# Antibody mutations against the C-terminal face of aspartate 1-decarboxylase

The surface this antibody Fv covers on aspartate 1-decarboxylase, from an unclassified Actinomycetota bacterium, consists of short stretches of strand, neighbouring loops and a long, acidic C-terminal tail.

Target sequence: MFINVLKCKIHRATVTDAQIHYQGSITIDRELMDRAGLLPFEKVMVVSLDSGERLETYVIEGRRGSGEICLNGAAARKILKGDKVIIIAFVAIDAREYRTFKPVIVHLDPNNKIIEEDAGEPDDQC

Starting Fv: VH: EVQLVESGGGLVQPGGSLRLSCAASGFKSKDFFMSWVRQAPGKGLEWVASISSGSGYTDYADSVKGRFTISADTSKNTAYLQMNSLRAEDTAVYYCARIHLEYYVYDLWGQGTLVTVSS VL: DIQMTQSPSSLSASVGDRVTITCRASQDRGYDLAWYQQKPGKAPKLLIYSASRLRSGVPSRFSGSGSGTDFTLTISSLQPEDFATYYCQQDKWGTFTFGQGTKVEIK

The predicted pose of the binder on its target:
């Protein structure tokens, strides 16, 4: 039996550009894609923390180390430059693999650079 | 148990310098993600500077840009604010505050340290 | 830069009163707004994040609402320990901006 689970989440990315004149996609800095395990043309859901808008699109590769997060095409009408977004991918796995499967969560600073978490846990009291 | 403690405040003449420290205890961060926030006597809260030490991210309020430098030493679990060319309007209680990674809110504050800039 | 304007700047109310404080952002913030309480001589503390989510340990008489540019903090039944100054805060572009504060005095 196959189940759909969270593959990865790029949390609180800042949209660096929005270009309505191109084909629908999201351009993501390759360094972030590599950390998250995202491949070019993979389907993602993009959720705006600023507006609550959400959409599905596919990923295209951005320049490594650029911090680029660019919404292309019609998506640029809903999610704007400067918005904070969550980029989410799901994966189908065999349910027998569930116990060994771990999603990847990537946290970013305001320049879309990766924040490394310590082995110790921050206190989350939400 | 989990806390931030500021130190290094005091009285200084205009044009002088001070270095503030913010020591973290009860938690350990690989990357410090925190701000300095100040409050002039009888006034509101004003953001001063932020750092993410692992990535080298820093940012400053326009009022302090070029005069203040934020830094961190993760081996000492401590962040710093170097304040140069101090002015009377820099007189305030200076707080350090931890930025929550998910929500970008200040979920932990120190007690504050008073900086007085006066002739 | 985003401007955060609070209303009123101060108010007096009796124990048991419903108190409403507003915060207006100069640009759309979605739900990305926090509220802090500061008692005299103390550091601020977080009450509400994401406009309406109550931090663990904060009394249920506190609530937040709003989105976009207009946000509200409500205290449903004011208690003596709620004498404090309240601040809204936003974080767009990595810069944190506070409202000017609202001082709540208990009559």
């Amino acid at each position: 039996m196959f189940i759909n689970v969270l593959k990865c989440k790029i949390h609180r990315a800042t949209v660096t550009d929005a270009q309505i004149h191109y084909q629908g996609s999201i351009t993501i800095d390759r360094e972030l894609m590599d950390r998250a395990g995202l491949l070019p043309f993979e389907k993602v859901m993009v959720v705006s923390l600023d507006s609550g808008e959400r959409l599905e699109t596919y990923v295209i590769e951005g320049r490594r180390g650029s911090g680029e997060i660019c919404l292309n095409g019609a998506a640029a009408r809903k999610i704007l430059k400067g918005d904070k977004v969550i980029i989410i991918a799901f994966v189908a796995i065999d349910a027998r693999e569930y116990r060994t499967f771990k999603p990847v969560i990537v946290h970013l600073d305001p320049n879309n650079k990766i924040i490394e978490e310590d082995a110790g846990e921050p206190d989350d009291q939400c | 148990e989990v806390q931030l403690v500021e130190s290094g405040g005091g009285l200084v003449q205009p044009g002088g310098s001070l270095r503030l420290s913010c020591a973290a205890s009860g938690f350990k961060s690989k990357d410090f993600f925190m701000s300095w926030v100040r409050q002039a006597p009888g006034k509101g809260l004003e953001w001063v500077a932020s750092i993410s030490s692992g990535s080298g991210y820093t940012d400053y309020a326009d009022s302090v840009k070029g005069r203040f430098t934020i830094s961190a030493d993760t081996s000492k679990n401590t962040a710093y604010l170097q304040m140069n060319s101090l002015r009377a309007e820099d007189t305030a209680v200076y707080y350090c505050a931890r930025i929550h990674l998910e929500y970008y809110v200040y979920d932990l504050w120190g007690q504050g340290t008073l900086v007085t800039v006066s002739s | 830069d985003i401007q955060m304007t609070q209303s009123p700047s101060s108010l007096s109310a009796s124990v048991g009163d419903r108190v409403t404080i507003t915060c207006r952002a100069s640009q759309d913030r979605g739900y990305d707004l926090a509220w802090y309480q500061q008692k005299p001589g103390k550091a601020p503390k977080l009450l509400i994040y994401s406009a309406s989510r109550l931090r663990s340990g904060v009394p249920s008489r506190f609530s937040g609402s709003g989105s976009g540019t207009d946000f509200t903090l409500t205290i449903s039944s004011l208690q003596p320990e709620d004498f404090a100054t309240y601040y809204c805060q936003q974080d767009k572009w990595g810069t944190f901006t506070f409202g000017q504060g609202t001082k709540v005095e208990i009559k």

Every structure and every effect on binding described here comes from a model's prediction, and none has been measured. Numbering is sequential along each chain. Antibody residues are marked VH or VL, and unmarked residues belong to the target. Each mutant is made from, and compared with, the best design so far, called the current lead.

## The heavy-chain contacts and the Arg12 site

The mutant combining VH Tyr57Met and VH Tyr103Gln scores far below the starting design. Originally VH Tyr57 lies against Asp109, Pro110 and Asn111, while VH Tyr103 touches Cys126. The mutant has no reliable predicted pose. Flexible side chains may be poor substitutes for these broad rings, but the blame cannot be divided between them.

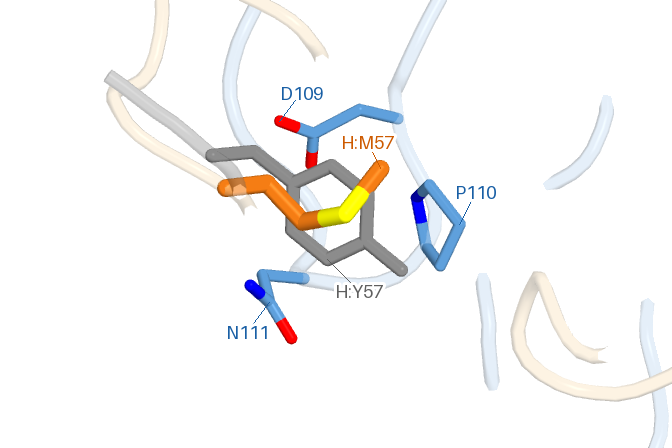
VH Tyr57Met near Asp109, Pro110 and Asn111, with the old side chain in gray, the new one in orange and target residues in blue. The close-ups each come from a single predicted structure, whose polar contacts are dashed; the description keeps to bonds found in a majority of the models.

VH Lys30Arg with VH Leu101Ile is predicted to be harmless but no improvement, so the starting design stays. VH Arg30 keeps the lysine's contact with Glu116 and loses Asp118. VH Ile101 covers His107, Ile115 and Glu117 as leucine does, and adds Ala119. Both swaps conserve the chemistry, and the gains and losses may simply cancel.

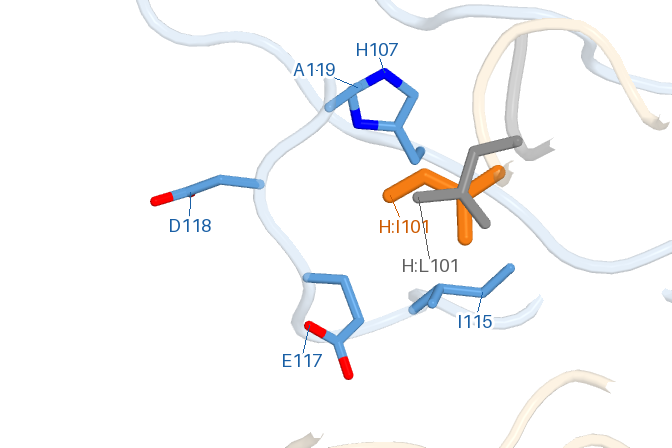
VH Leu101Ile beside His107, Ile115, Glu117 and Ala119.

With VL Asp91Asn alone, the design comes out far behind in the prediction. The aspartate forms a salt bridge with Arg12, whereas the asparagine version cannot be placed with confidence. Since the two side chains are nearly the same shape, the negative charge is probably what matters.

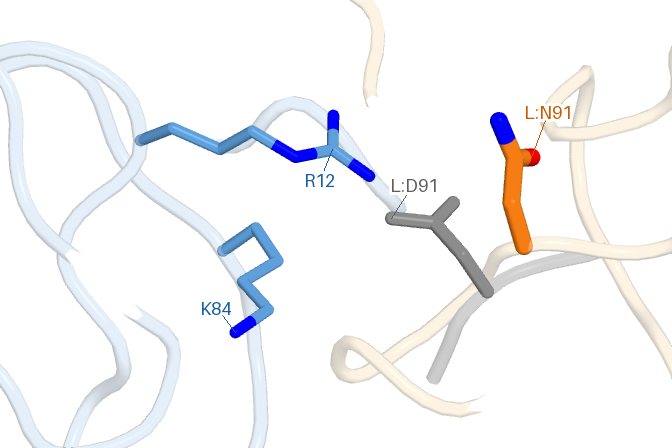
VL Asp91Asn near Arg12 and Lys84.

Pairing VH Leu101Val with VL Asp91Glu scores above the starting design, and this mutant becomes the current lead. The longer VL Glu91 preserves the Arg12 salt bridge. VH Val101 retains the leucine's partners and adds Ala119. On the tail, VH His100 gains a hydrogen bond to the Gly120 backbone and contact with Pro122, while the Cys126 contacts disappear. Either mutation could be responsible for the gain.

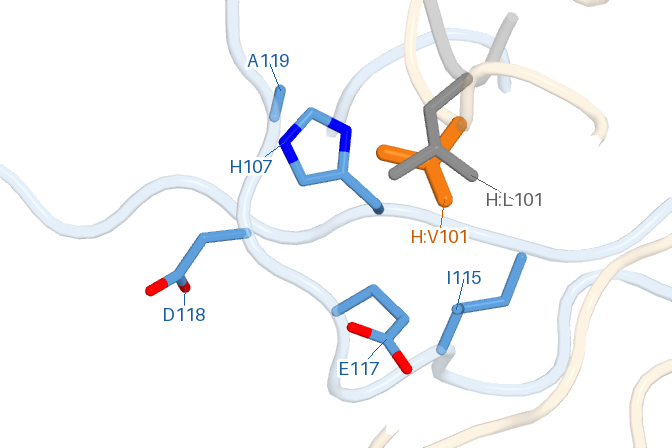
VH Leu101Val beside His107, Ile115, Glu117 and Ala119.

## The heavy-chain loops along Ile114 to Glu117

VH Lys30Thr plus VH Tyr103Arg is predicted to be harmful and is dropped. VH Thr30 still touches Glu116, though its backbone hydrogen bond moves from Glu117 to Asp118. VH Arg103 gives up the tyrosine's contact with Pro122 and only grazes Arg12, a like charge. The pose shifts and VH His100 lets go of the tail. Both mutants lacking VH Tyr103 fall behind, which suggests the ring is useful, although each has a second mutation.

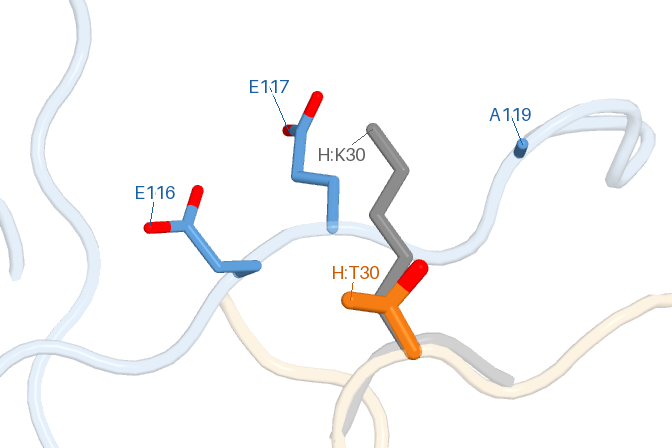
VH Lys30Thr near Glu116, Glu117 and Ala119.

On its own, VH Gly54Ser scores level with the current lead and is not kept. Glycine has no steady contact here, and serine reaches Glu116. However, VH Asp31 loses its own contact and backbone hydrogen bond with that residue, so one interaction seems to replace another.

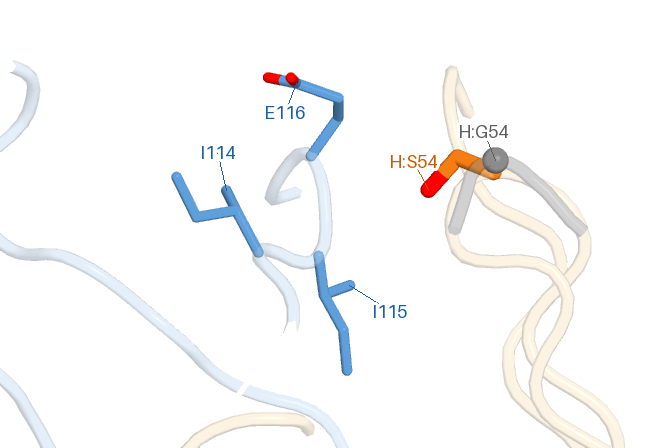
VH Gly54Ser beside Ile114, Ile115 and Glu116.

When VH Asp31Asn accompanies VH Gly54Ser, the mutant comes out ahead in the prediction and becomes the current lead. VH Ser54 now hydrogen-bonds to the Glu116 backbone. VH Asn31 only brushes Glu116, where the aspartate contacts Ile115, Glu116 and Glu117. Because serine alone is neutral, asparagine makes the difference in this pairing. A likely reason is that it removes a negative charge facing a run of acidic residues.

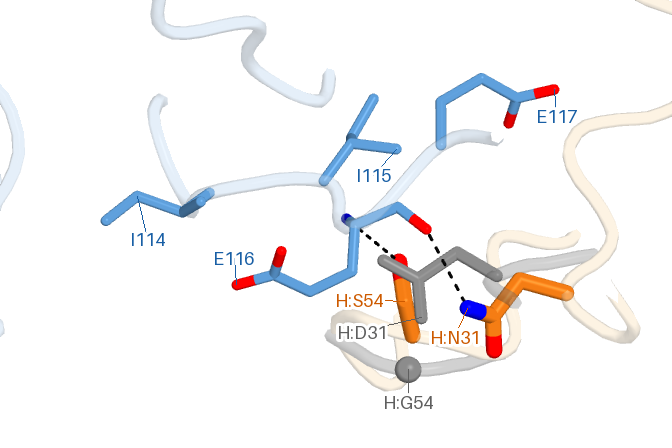
VH Asp31Asn and VH Gly54Ser along Ile114, Ile115, Glu116 and Glu117.

VH Val101Phe together with VL Tyr31Arg makes no appreciable difference in the prediction, and neither is carried forward. VH Phe101 keeps His107 but trades Ile115 for Glu117, so the site appears to tolerate a larger hydrophobic group. VL Arg31, like the tyrosine, only skims Leu49, and it approaches Asp50 without forming a salt bridge.

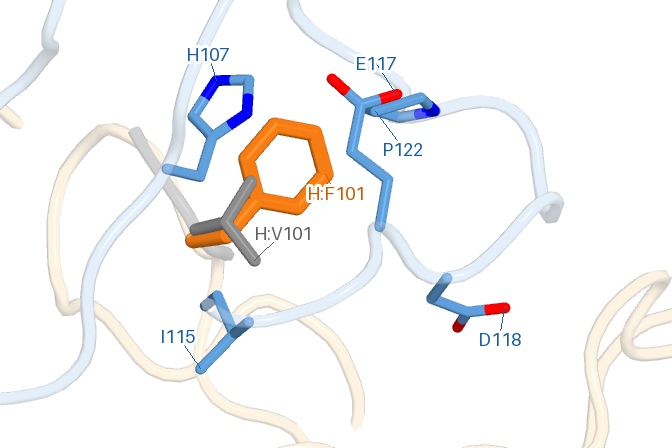
VH Val101Phe near His107, Ile115 and Glu117.

The combination of VH Ser52Lys and VL Tyr31Arg scores far below the current lead. The original residues make only faint contacts, VH Ser52 with Ile115 and VL Tyr31 with Leu49, and the mutant yields no trustworthy pose. As VL Arg31 is tolerated in the previous mutant, suspicion falls on VH Lys52. A long, charged side chain may not fit beside Ile115.

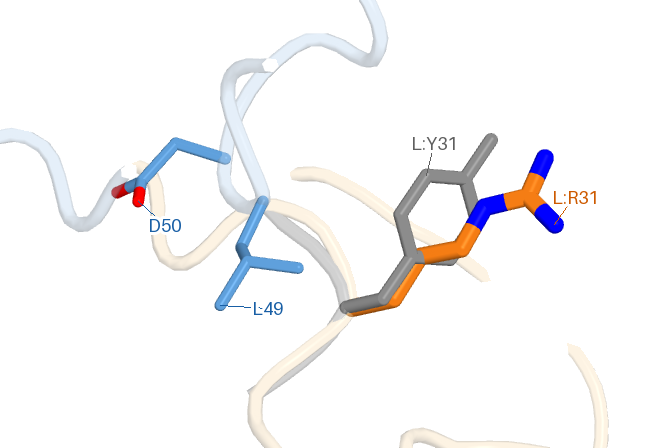
VL Tyr31Arg near Leu49 and Asp50, with the mutant laid onto the earlier design's pose.

VH Ser52Asn with VH Asp107Tyr is predicted to be helpful, and the current lead takes both. Where serine hardly reaches the target, VH Asn52 rests against Ile115 and hydrogen-bonds to Asp109 and the Ile114 backbone. A compact amide that can both donate and accept hydrogen bonds plausibly suits this spot. VH Tyr107 replaces an acid that has no steady contact and hydrogen-bonds to Glu117, which also gains a salt bridge from VH Arg98. The two contributions cannot be separated.

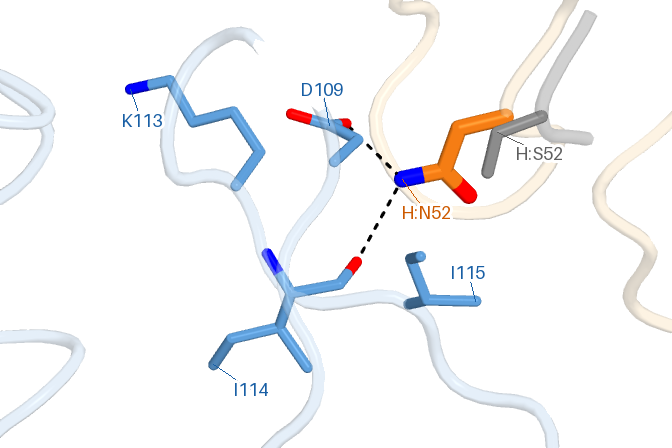
VH Ser52Asn among Asp109, Lys113, Ile114 and Ile115.

## The acidic tail and the edges of the site

The single mutation VH Ser29Tyr scores above the current lead and is adopted. Serine only grazes Glu116 and Glu117, whereas tyrosine extends along Asp118 and Glu121 and hydrogen-bonds to the latter. The pose shifts, bringing VH Phe27 against Asp118 and Gly120, and VH Val2 against Pro122. VH His100 loses Gly120 and Pro122, and VH Arg98 loses Glu117. The broad ring and its hydroxyl apparently give the tail a better resting place.

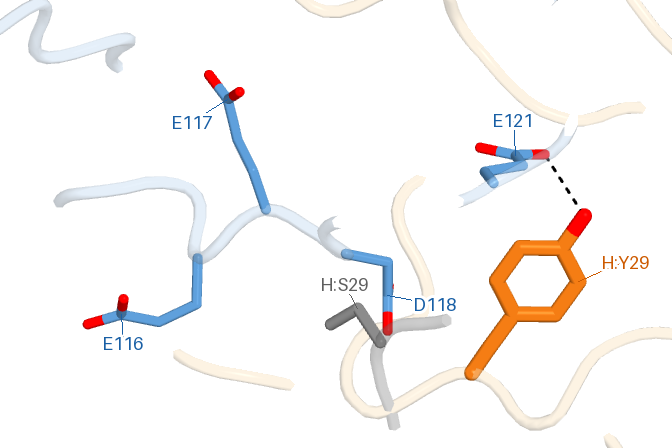
VH Ser29Tyr near Glu116, Glu117, Asp118 and Glu121.

A mutant carrying VH Ser55Tyr and VL Asp32Leu comes out behind in the prediction and is set aside. VH Tyr55 reaches Glu31 and Ile114 but gives up the serine's hydrogen bond to Asp109, and neighbouring VH Ser54 loses its bonds to the target backbone. VL Leu32 touches Leu49 and Lys84 but cannot replace the aspartate's salt bridge to Arg12. VL Trp93 also loses its hydrogen bond to the Gly82 backbone. The added packing does not seem to repay these polar losses.

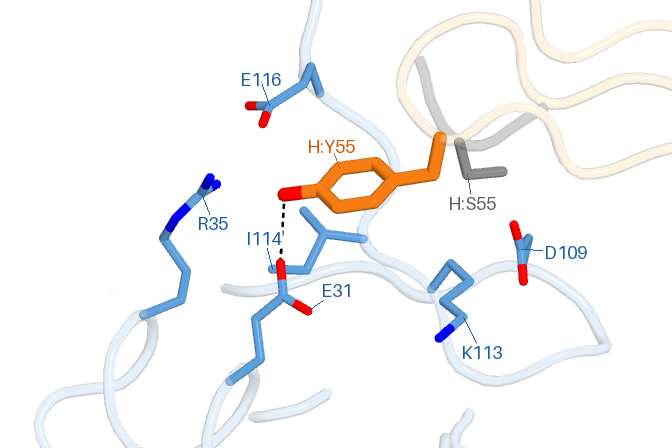
VH Ser55Tyr near Glu31, Asp109, Lys113 and Ile114.

VH Tyr107Arg plus VL Gly94Ser scores below the current lead, which stays. By now VH Tyr107 lies against Glu121 and hydrogen-bonds to it. Arginine instead reaches Asp123 and Asp124, bonding to the Asp123 backbone without making a salt bridge. VL Ser94 adds only a faint touch on Asn111 to the glycine's on Pro110, and adjacent VL Trp93 loses its Gly82 bond. Either loss could explain the drop.

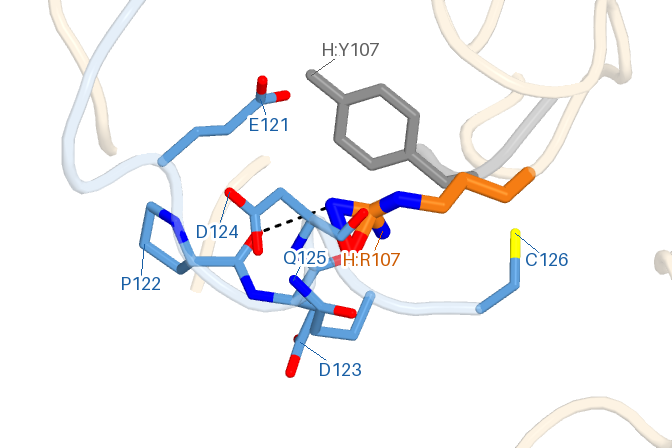
VH Tyr107Arg beside the tail from Glu121 to Cys126.

Together, VH Ser54Met and VL Trp93Tyr are predicted to be harmful, so neither is retained. Both keep their packing partners, Glu116 and Gly82 respectively, but lose hydrogen bonds to the target backbone. VH Met54 has no hydroxyl to offer Ile114 and Glu116, and VL Tyr93 does not reproduce the tryptophan's bond to Gly82. A new salt bridge from VL Lys92 to Asp50 appears insufficient to compensate.

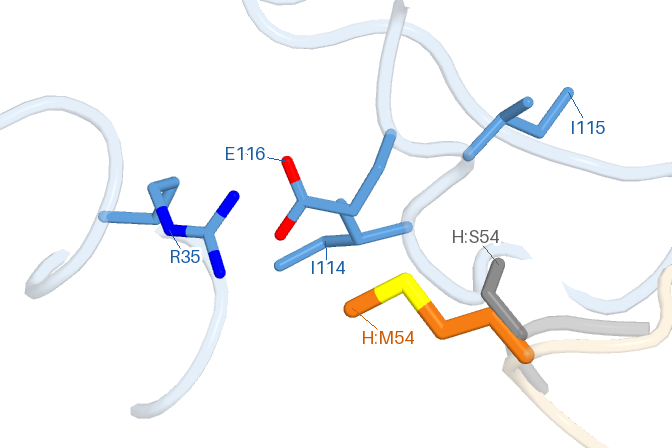
VH Ser54Met near Ile114, Ile115 and Glu116.

With VL Arg55Tyr and VL Gly94Gln, the mutant comes out behind in the prediction and is not kept. Both positions go from marginal to real contact. VL Tyr55 meets Gln125 and Cys126 and bonds to the Asp123 backbone, while VL Gln94 touches Pro110 and bonds to Asn111. These contacts do not explain the result, although VL Trp93 again loses its Gly82 bond, as in the other mutant that replaces VL Gly94.

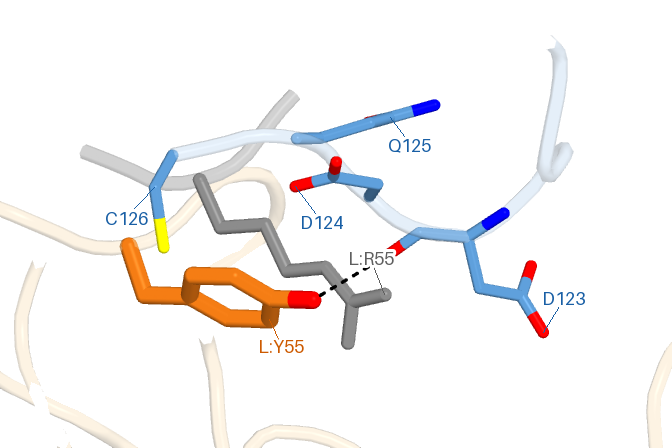
VL Arg55Tyr near Asp123, Asp124, Gln125 and Cys126.

## CDR-H3 against His11 and His107

VH Val101Gln with VH Glu102Leu scores below the current lead and is discarded. VH Gln101 gains a hydrogen bond to His107 but leaves Ile115. VH Leu102 touches His11 and His107 but lacks the backbone hydrogen bond that the glutamate residue makes to His11. Elsewhere, VH Ser54 loses its Ile114 bond. A polar group may suit VH 101 less well than a hydrophobic one, though this pair does not isolate that effect.

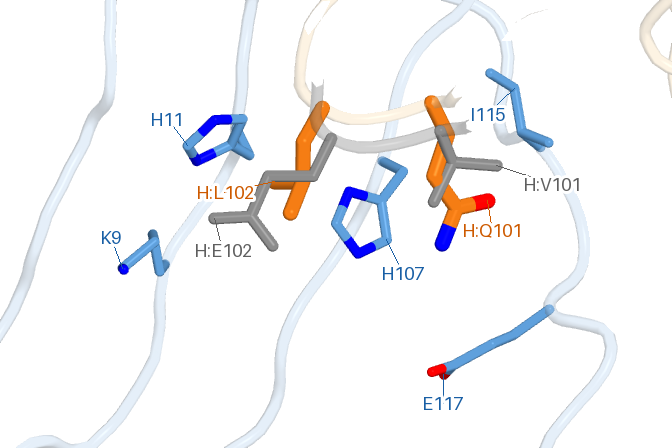
VH Val101Gln and VH Glu102Leu near Lys9, His11, His107 and Ile115.

## What the predictions favor on this surface

The best design is the one reached with VH Ser29Tyr. It also carries VH Asp31Asn, Ser52Asn, Gly54Ser, Leu101Val and Asp107Tyr, plus VL Asp91Glu. It scores far above the starting design, and its interface is predicted with confidence.

Final Fv: VH: EVQLVESGGGLVQPGGSLRLSCAASGFKYKNFFMSWVRQAPGKGLEWVASINSSSGYTDYADSVKGRFTISADTSKNTAYLQMNSLRAEDTAVYYCARIHVEYYVYYLWGQGTLVTVSS VL: DIQMTQSPSSLSASVGDRVTITCRASQDRGYDLAWYQQKPGKAPKLLIYSASRLRSGVPSRFSGSGSGTDFTLTISSLQPEDFATYYCQQEKWGTFTFGQGTKVEIK

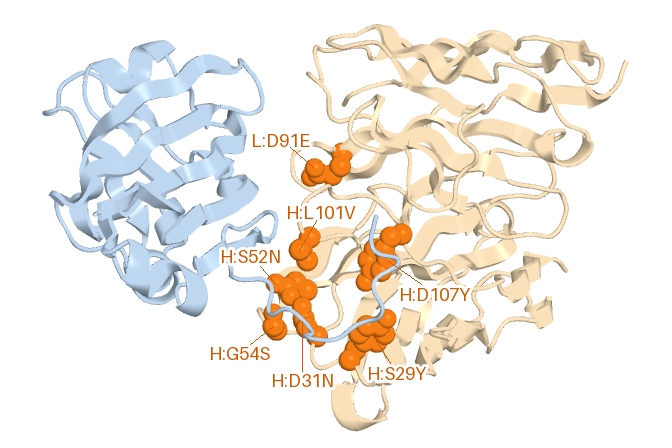
The final complex, with the target in pale blue, the antibody in pale orange and side chains that differ from the start as orange spheres.

At Arg12, the predictions favor acidic partners. The evidence is clearest at VL 91, where aspartate and glutamate both form the salt bridge, and VL Asp32 supports the same site. Along Asp109 to Glu116, they favor small, neutral hydrogen-bonding side chains: asparagine at VH 31 and 52, and serine at VH 54 and 55. VH 101 appears to suit a hydrophobic residue against His107 and Ile115.

Aromatic residues supply much of the remaining modelled contact. VH Tyr29 and VH Tyr107 hold Glu121, VH Tyr57 and VH Tyr104 cover Pro110, VH Tyr103 meets the tail, and VL Trp93 bonds to Gly82.

The predictions argue against neutralizing VL 91, putting lysine at VH 52 or keeping an acid at VH 31 alongside VH Ser54. More tentatively, since the evidence comes from paired mutations, they discourage replacing those aromatics or VL Gly94, adding arginine merely because the tail is acidic, and trading hydrogen bonds to the target backbone for extra bulk.